# Shaping a nanobody against a Yushanvirus GTP binding protein

The target is a GTP binding protein from Yushanvirus, or possibly one domain of it: MQEEFRIIIAGSRGFNVEQDFQFMCGWLDHLLRNKVAQGCRIIIICGKARGGDAAGETYAKLRGYDIEYYEPQWNIVTPDGKRVTNRRAGMERNEDMGRVANAAAVIWDGTSRGSEHMMRFMQREKKPVRVWRYLEGTLHSL

The starting nanobody, numbered sequentially along its chain, is: QVQLVESGGGLVQAGGSLRLSCAASGSISGVSQAGWYRQAPGKQRELVAAIMDGDYLKYADSVKGRFTLSRDNAKNTVYLQMNSLKPEDTAVYYCNVASFKDYWGQGTQVTVSS

Folding the sequences together gives this model.
């Protein structure tokens, strides 16, 4: 059985389709180069959100890597049968992903709270995080 | 808290060279990304060059082969060497450093005359 390497690919929406996608693929190939050279089975951990998550899924398919999906559980049923929105579903999904992943690569627009949460969770778990700070034509003041 | 100060902009003739510097008030070793963006009047800000994870470079297609990004962690400084400048390179150039927070300089004007 091959050694497995699980990596989260997550990121913000507004991703430029052609030029930025090609750069993302090169960046991810660069990040994974040693694991690929070692013969690891690469498994992409995908959160099923729009934007950067979709790009990560497409990358995995183009490279022939396996994918494991983690979807938020937005709706929960209370013990009395009432349906309520789980406002923590996105964070809980990120934490589940972070527990199984060895590393994360995050495409971050500087403002996404979900991406920031993912990065900070991995940092707290002392797992590698690599960030591409993606600016889509908008100046962000600090 | 990191403050970024750009220098090295100015007026230069087409075909000339400029070197932009961005001095950071604190350590930039360990940031996820450092680089330069530019904004011409009436246009959206665009990436010029970035160095990611300390060793992986991205350049805009329009500047490849003419611009070189480098970083000196001991001096907390990011450099952009701009060669073979064209009037189309005229813009305000902004230094950017990102980790879990995003920092920007005030910008430095580059004007390339024919």
């Amino acid at each position: 059985m091959q050694e497995e390497f699980r990596i989260i690919i997550a990121g913000s929406r507004g991703f430029n389709v052609e030029q930025d996608f090609q750069f993302m693929c090169g960046w991810l190939d660069h990040l994974l180069r040693n694991k690929v050279a070692q013969g690891c089975r690469i498994i992409i951990i995908c959160g099923k959100a729009r934007g950067g998550d979709a790009a990560g899924e497409t990358y995995a398919k183009l490279r022939g890597y396996d994918i494991e999906y983690y979807e938020p559980q937005w709706n929960i049923v209370t013990p009395d049968g009432k349906r309520v929105t789980n406002r923590r579903a996105g964070m809980e999904r990120n934490e589940d992903m972070g527990r199984v992943a060895n590393a994360a690569a995050v495409i971050w627009d500087g403002t996404s709270r979900g991406s920031e949460h993912m990065m900070r969770f991995m940092q707290r778990e002392k797992k590698p995080v690599r960030v591409w700070r993606y600016l889509e034509g908008t100046l962000h003041s600090l | 808290q990191v403050q970024l100060v750009e220098s090295g902009g100015g007026l230069v003739q087409a075909g000339g060279s400029l070197r932009l510097s961005c001095a950071a008030s604190g350590s930039i070793s360990g940031v996820s990304q450092a680089g330069w963006y530019r904004q011409a009047p009436g246009k959206q800000r665009e990436l010029v060059a970035a160095i990611m994870d300390g060793d992986y470079l991205k350049y805009a297609d329009s500047v490849k082969g003419r611009f070189t990004l480098s970083r000196d962690n001991a001096k907390n400084t990011v450099y952009l060497q701009m060669n073979s400048l064209k009037p189309e390179d005229t813009a305000v150039y902004y230094c950017n450093v990102a980790s879990f927070k995003d920092y920007w300089g005030q910008g430095t004007q580059v004007t390339v005359s024919s």

All structures and binding effects described here are computed predictions, not measurements.

## CDR1 and CDR2 along the target's strand

What does Q33F + D53E do to the starting design? The binder's Gln33, in CDR1, rests against target Arg133 and hydrogen-bonds to its backbone, while Asp53, in CDR2, forms a salt bridge with target Arg130. Predicted affinity falls sharply, and the mutant has no reliable pose. Phenylalanine cannot make glutamine's hydrogen bond and glutamate holds its charge farther out, so either could be responsible.

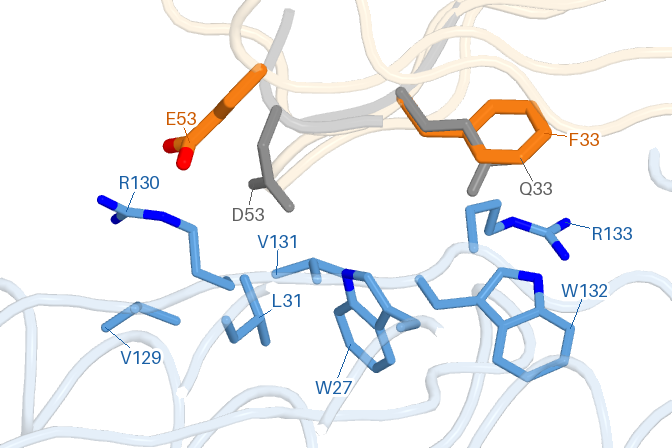
Q33F + D53E laid onto the earlier design's pose near target Arg130 and Arg133, with old side chains in gray, new ones in orange and target residues in blue. Throughout, dashed lines are the polar contacts of just the one model drawn; the text follows the consensus of the predictions, so the two can differ.

How about D53S + K101R? This removes the charge facing target Arg130 and swaps a CDR3 lysine that has no stable contact. The mutant is predicted to bind worse, and its placement is uncertain. Losing the salt bridge is a plausible cause.

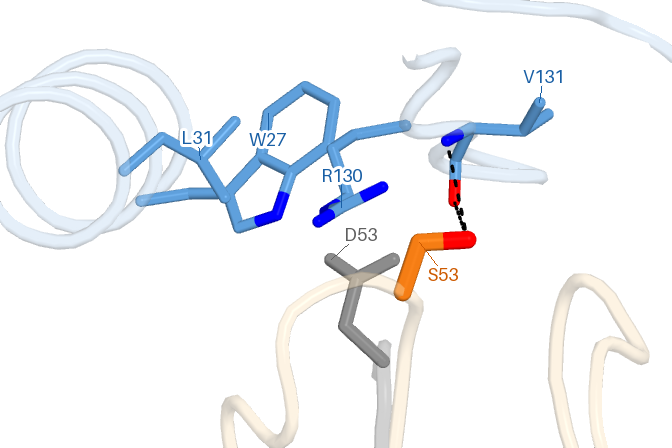
D53S near target Trp27, Leu31, Arg130 and Val131.

What happens with M52F + D53E? The binder's Met52 lies against an aromatic patch made of target Phe23, Trp27 and Trp132, and its neighbor Asp53 pairs with Arg130. Predicted affinity drops, with no trustworthy pose to inspect. A rigid ring may fit the patch less easily than flexible methionine, though the longer acid is also a suspect.

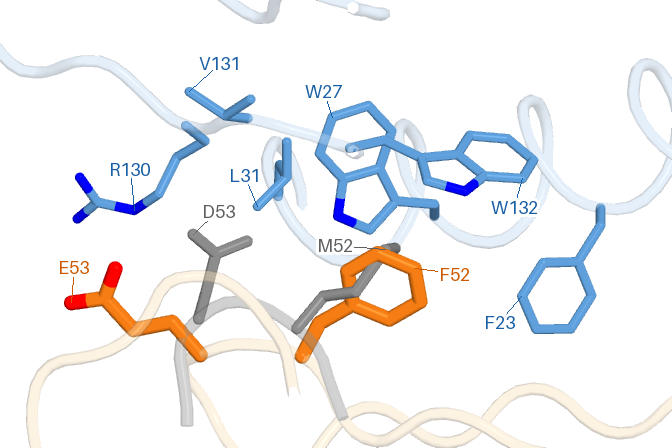
M52F + D53E near target Phe23, Trp27, Arg130 and Trp132.

And Q33F + K58L? Gln33 bonds to the backbone of target Arg133, and Lys58, in CDR2, leans on target Phe23. This mutant is predicted to bind far worse and cannot be placed with confidence. Both mutants carrying Phe33 fare badly, which hints that the hydrogen bond matters.

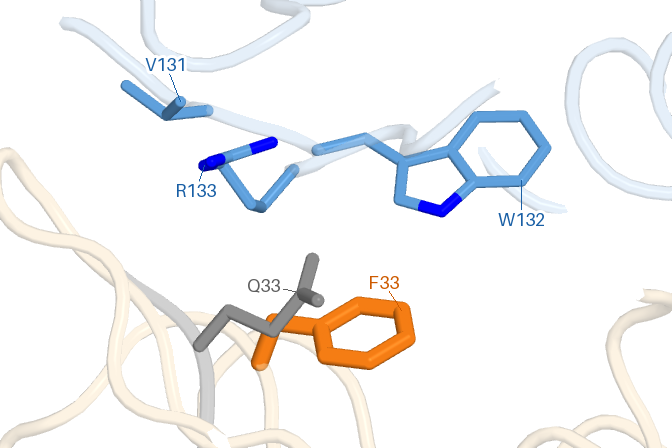
Q33F beside target Val131, Trp132 and Arg133.

## The far end of CDR2 and the CDR3 contacts

Where does L57F + K58G lead? The binder's Leu57 has no lasting contact, while Lys58 touches target Phe23. Predicted affinity rises sharply, and the mutant becomes the incumbent. Phe57 stays clear of the target, Gly58 only grazes Phe23, and the pose shifts, costing the binder's Ser32 its contact with target Val131. Removing a long, charged side chain may let the nanobody settle better against the helix, though the two substitutions are not separated.

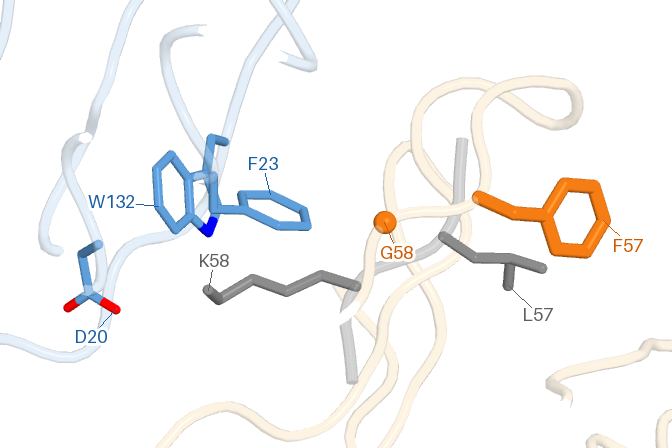
L57F + K58G with target Asp20, Phe23 and Trp132.

What comes of D53K + F100I? In the incumbent, Asp53 hydrogen-bonds to target Trp27 and lies against Arg130, while Phe100, in CDR3, meets target Trp108, Met119 and Gln123. The mutant is predicted to bind worse. In its shifted pose, Lys53 hardly reaches Arg130 and Ile100 holds no steady contact. Repulsion between like charges and the loss of a broad ring could both contribute.

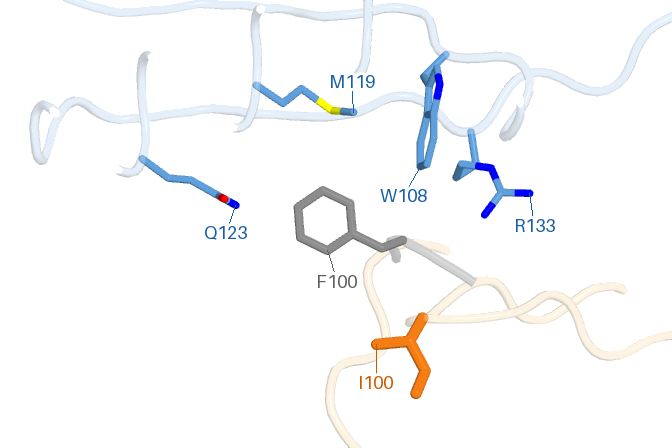
F100I with target Trp108, Met119, Gln123 and Arg133.

How does D55L + D102Y fare? The binder's Asp55 hydrogen-bonds to target His30 and pairs with Arg33, and Asp102 forms a salt bridge with target Arg133. Predicted affinity falls. Leu55 makes no stable contact, while Tyr102 hydrogen-bonds to the target backbone from Arg133 to Leu135. The binder's Arg45 gains bonds to target Asp20 and Leu135, but Phe100 leaves Met119 and Gln123. The new bonds apparently do not repay the lost charge pairs and packing.

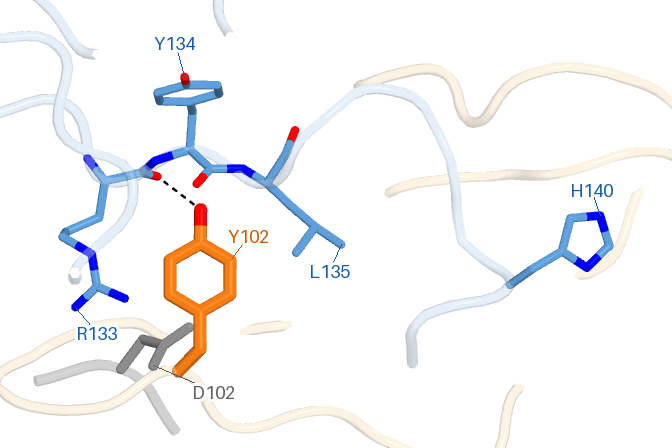
D102Y near target Arg133, Tyr134 and Leu135.

What about G58W + D102Q? Gly58 only brushes target Phe23, and Asp102 pairs with target Arg133. Predicted affinity is about unchanged, so the incumbent stays. Trp58 covers target Gln19 and Phe23, and Gln102 still touches Arg133 without the salt bridge. As the pose shifts, framework residues Arg45 and Leu47 gain bonds to the target. Gains and losses may cancel, and position 58 evidently can hold a large side chain.

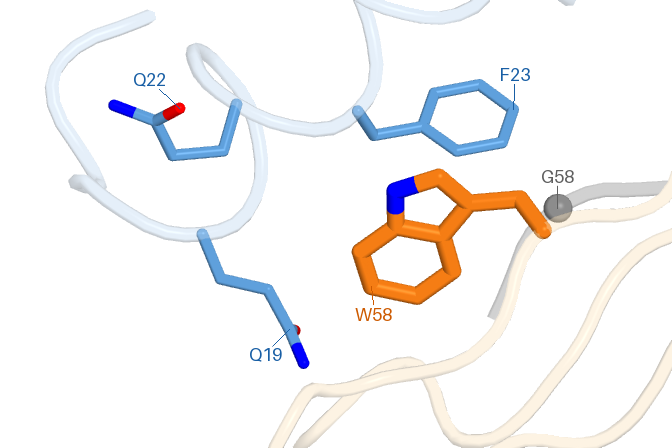
G58W near target Gln19, Gln22 and Phe23.

## The helix face and its surroundings

What is the effect of M52F + G58L? Met52 spans target Phe23, Trp27 and Trp132, and Gly58 skims Phe23. The mutant is predicted to bind much worse. The pose moves: Phe52 keeps Trp27 and Trp132 but loses Phe23, which Leu58 now touches, and the binder's Tyr56 gains a bond to the backbone of target Gly26. The two larger side chains may compete for room around Phe23.

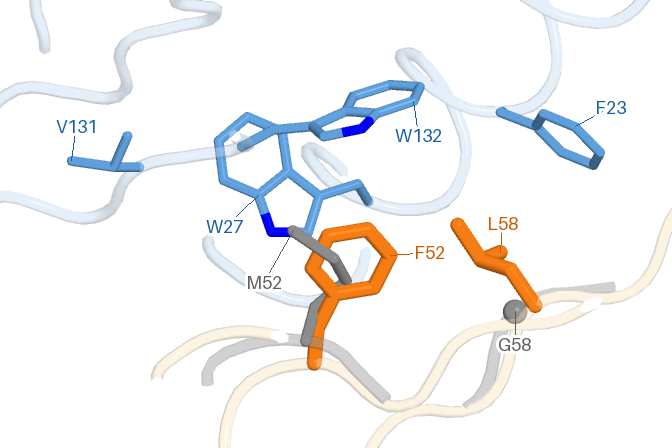
M52F + G58L with target Phe23, Trp27, Val131 and Trp132.

How does the design respond to D53L + G58N? Asp53 contacts target Trp27 and Arg130, while Gly58 scarcely meets Phe23. Predicted affinity plunges, and no dependable pose emerges. Leucine offers neither a hydrogen-bonding group nor a negative charge, a likely drawback here, although Asn58 may share the blame.

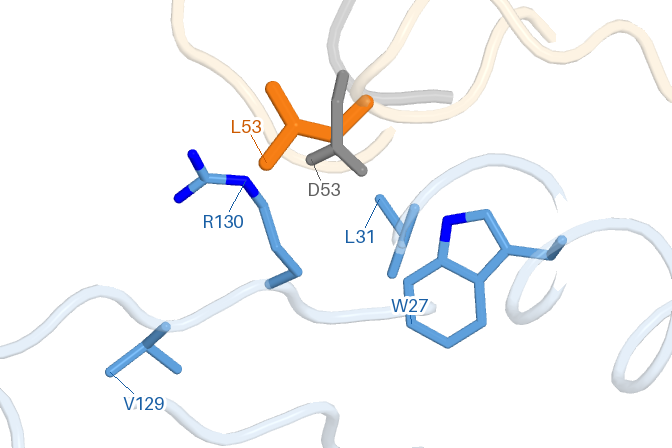
D53L near target Trp27, Leu31, Val129 and Arg130.

What follows from Y56N + F100W? The binder's Tyr56 lies along the target helix, over Phe23, Gly26, Trp27 and His30, and Phe100 sits against target Trp108, Met119 and Gln123. The mutant is predicted to bind far worse, with its position unresolved. Asparagine is probably too small to cover the helix as tyrosine does, and tryptophan may fit poorly at 100.

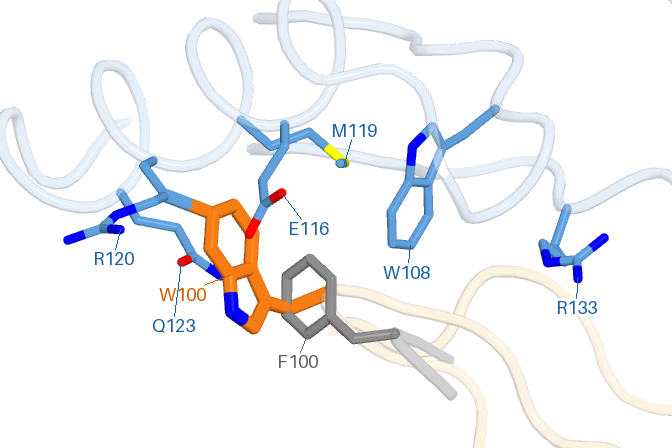
F100W among target Trp108, Met119, Gln123 and Arg133.

What does Q33N + A34I change? Gln33 bonds to the backbone of target Arg133, and the binder's Ala34 has no regular contact. Predicted affinity declines. Asn33 keeps the bond and also touches target Trp132, while Ile34 stays off the target. The shifted pose adds polar contacts from the binder's Asp53, Asp55 and Ser99, but draws Phe100 away from target Met119 and Gln123. The contacts do not clearly explain the decline.

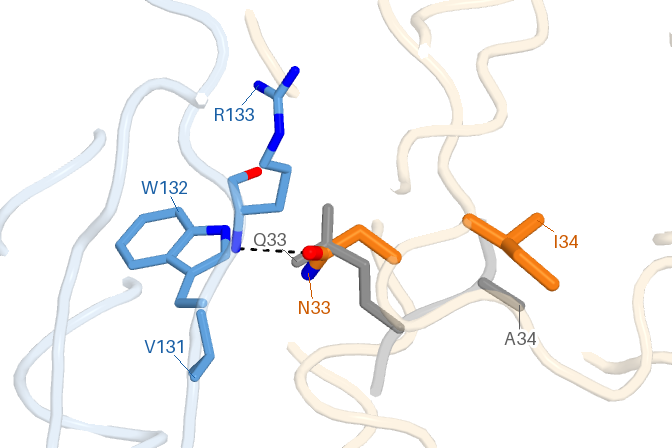
Q33N + A34I beside target Val131, Trp132 and Arg133.

How does D55H + Y56H compare? Asp55 engages target His30 and Arg33, and Tyr56 covers the helix from Phe23 to His30. Predicted affinity falls steeply. In an altered pose, His55 has no salt bridge and just grazes His30, while His56 retains Gly26, Trp27 and His30 but misses Phe23. The missing charge and the smaller ring probably both count.

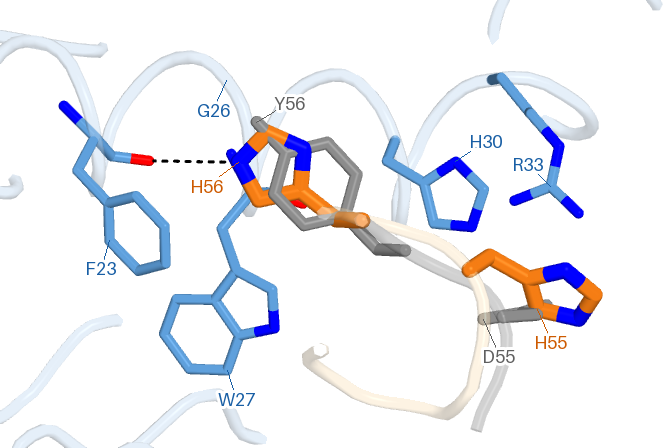
D55H + Y56H against target Phe23, Gly26, Trp27, His30 and Arg33.

And G58L + F100E? Gly58 is at the edge of target Phe23, and Phe100 contacts target Trp108, Met119 and Gln123. This pairing is predicted to bind much worse. Glu100 hydrogen-bonds to Gln123 but gives up the two hydrophobic partners. The pose shifts, and Leu58 meets Phe23 while the binder's Met52 loses it. That echoes M52F + G58L, suggesting that Leu58 displaces position 52 from Phe23.

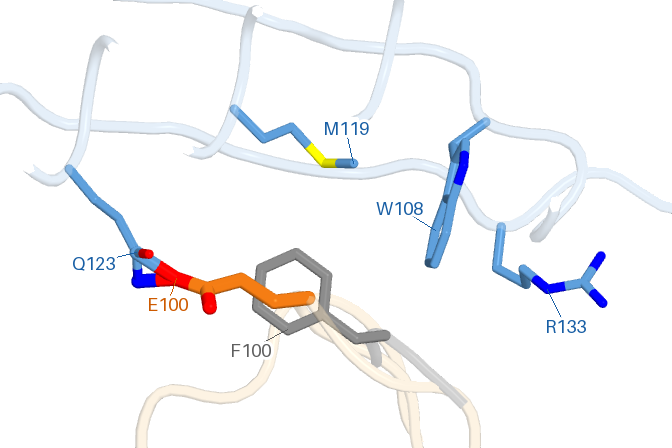
F100E with target Trp108, Met119, Gln123 and Arg133.

## In and around the aromatic patch

What results from M52L + K101R? Met52 sits against target Phe23, Trp27 and Trp132, while Lys101 has no steady partner. Predicted affinity rises, and this mutant takes over as the incumbent. Leu52 keeps the whole patch, and Arg101 lightly touches target Arg133. The binder's Asn96 and Asp102 reach target Leu135, and Ser99 gains a backbone hydrogen bond to Arg133, though Phe100 loses Gln123. Leucine may fill the patch with less flexibility to give up than methionine, but Arg101 could also contribute.

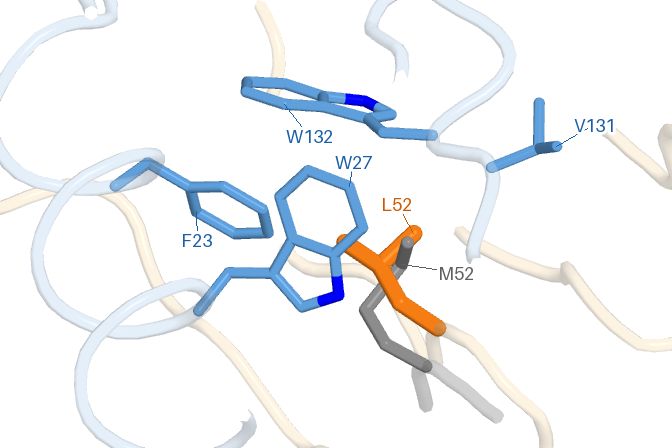
M52L against target Phe23, Trp27, Val131 and Trp132.

What about V31S + F57L? Neither the binder's Val31, in CDR1, nor Phe57 has a stable target contact. The mutant is predicted to bind better and replaces the incumbent. The new side chains also stay off the target. Asp53 now bonds to target Trp27 through its own backbone instead of its side chain, and gains a bond to the backbone of Val131. Tyr56 loses a hydrogen bond to Trp27, and Asn96 leaves Leu135. The benefit is probably indirect, perhaps through loop shape. Since Leu57 is restored, the earlier gain from L57F + K58G more likely comes from Gly58.

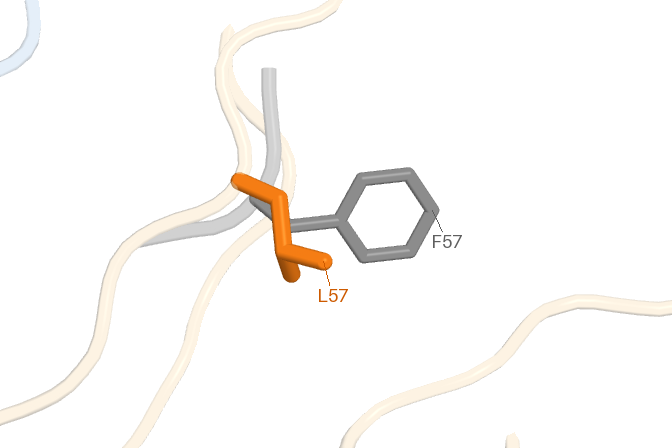
F57L, with no target residue close enough to be drawn.

## The whole interface

The best design carries V31S + M52L + K58G + K101R and is predicted to bind far better than the start, with a confidently modelled interface: QVQLVESGGGLVQAGGSLRLSCAASGSISGSSQAGWYRQAPGKQRELVAAILDGDYLGYADSVKGRFTLSRDNAKNTVYLQMNSLKPEDTAVYYCNVASFRDYWGQGTQVTVSS

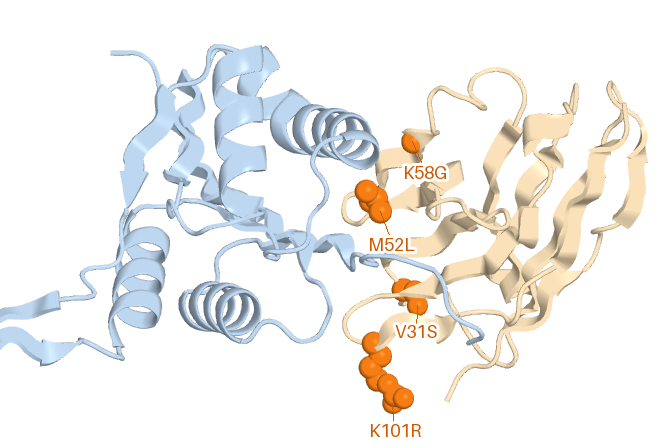
The final complex, with the target in pale blue, the binder in pale orange and side chains that differ from the start as orange spheres.

Because substitutions come in pairs, preferences at single positions remain inferences. On the target's aromatic patch of Phe23, Trp27 and Trp132, the predictions favor a flexible or compact aliphatic side chain at binder position 52, with leucine in the best design. They favor Tyr56 along the helix and glycine at 58, where tryptophan is tolerated in one pairing.

Along the target's strand, they favor Asp53 facing Arg130, and Gln33 and Asp102 meeting Arg133. Every mutant that replaces Asp53 or Asp55 is predicted to bind worse, as is every one that replaces Phe100, which rests on target Trp108. The framework completes the modelled interface: Arg45 pairs with target Asp20, Leu47 touches Phe23 and Trp132, and Tyr37, Tyr94 and Trp104 together cover the loop bearing Leu135, Leu139 and Leu142.

The predictions disfavor phenylalanine at 33 or 52, leucine at 58, smaller side chains at 56, and giving up the acids at 53 and 55. Extra hydrogen bonds do not by themselves raise predicted affinity, especially when hydrophobic packing is lost along the way.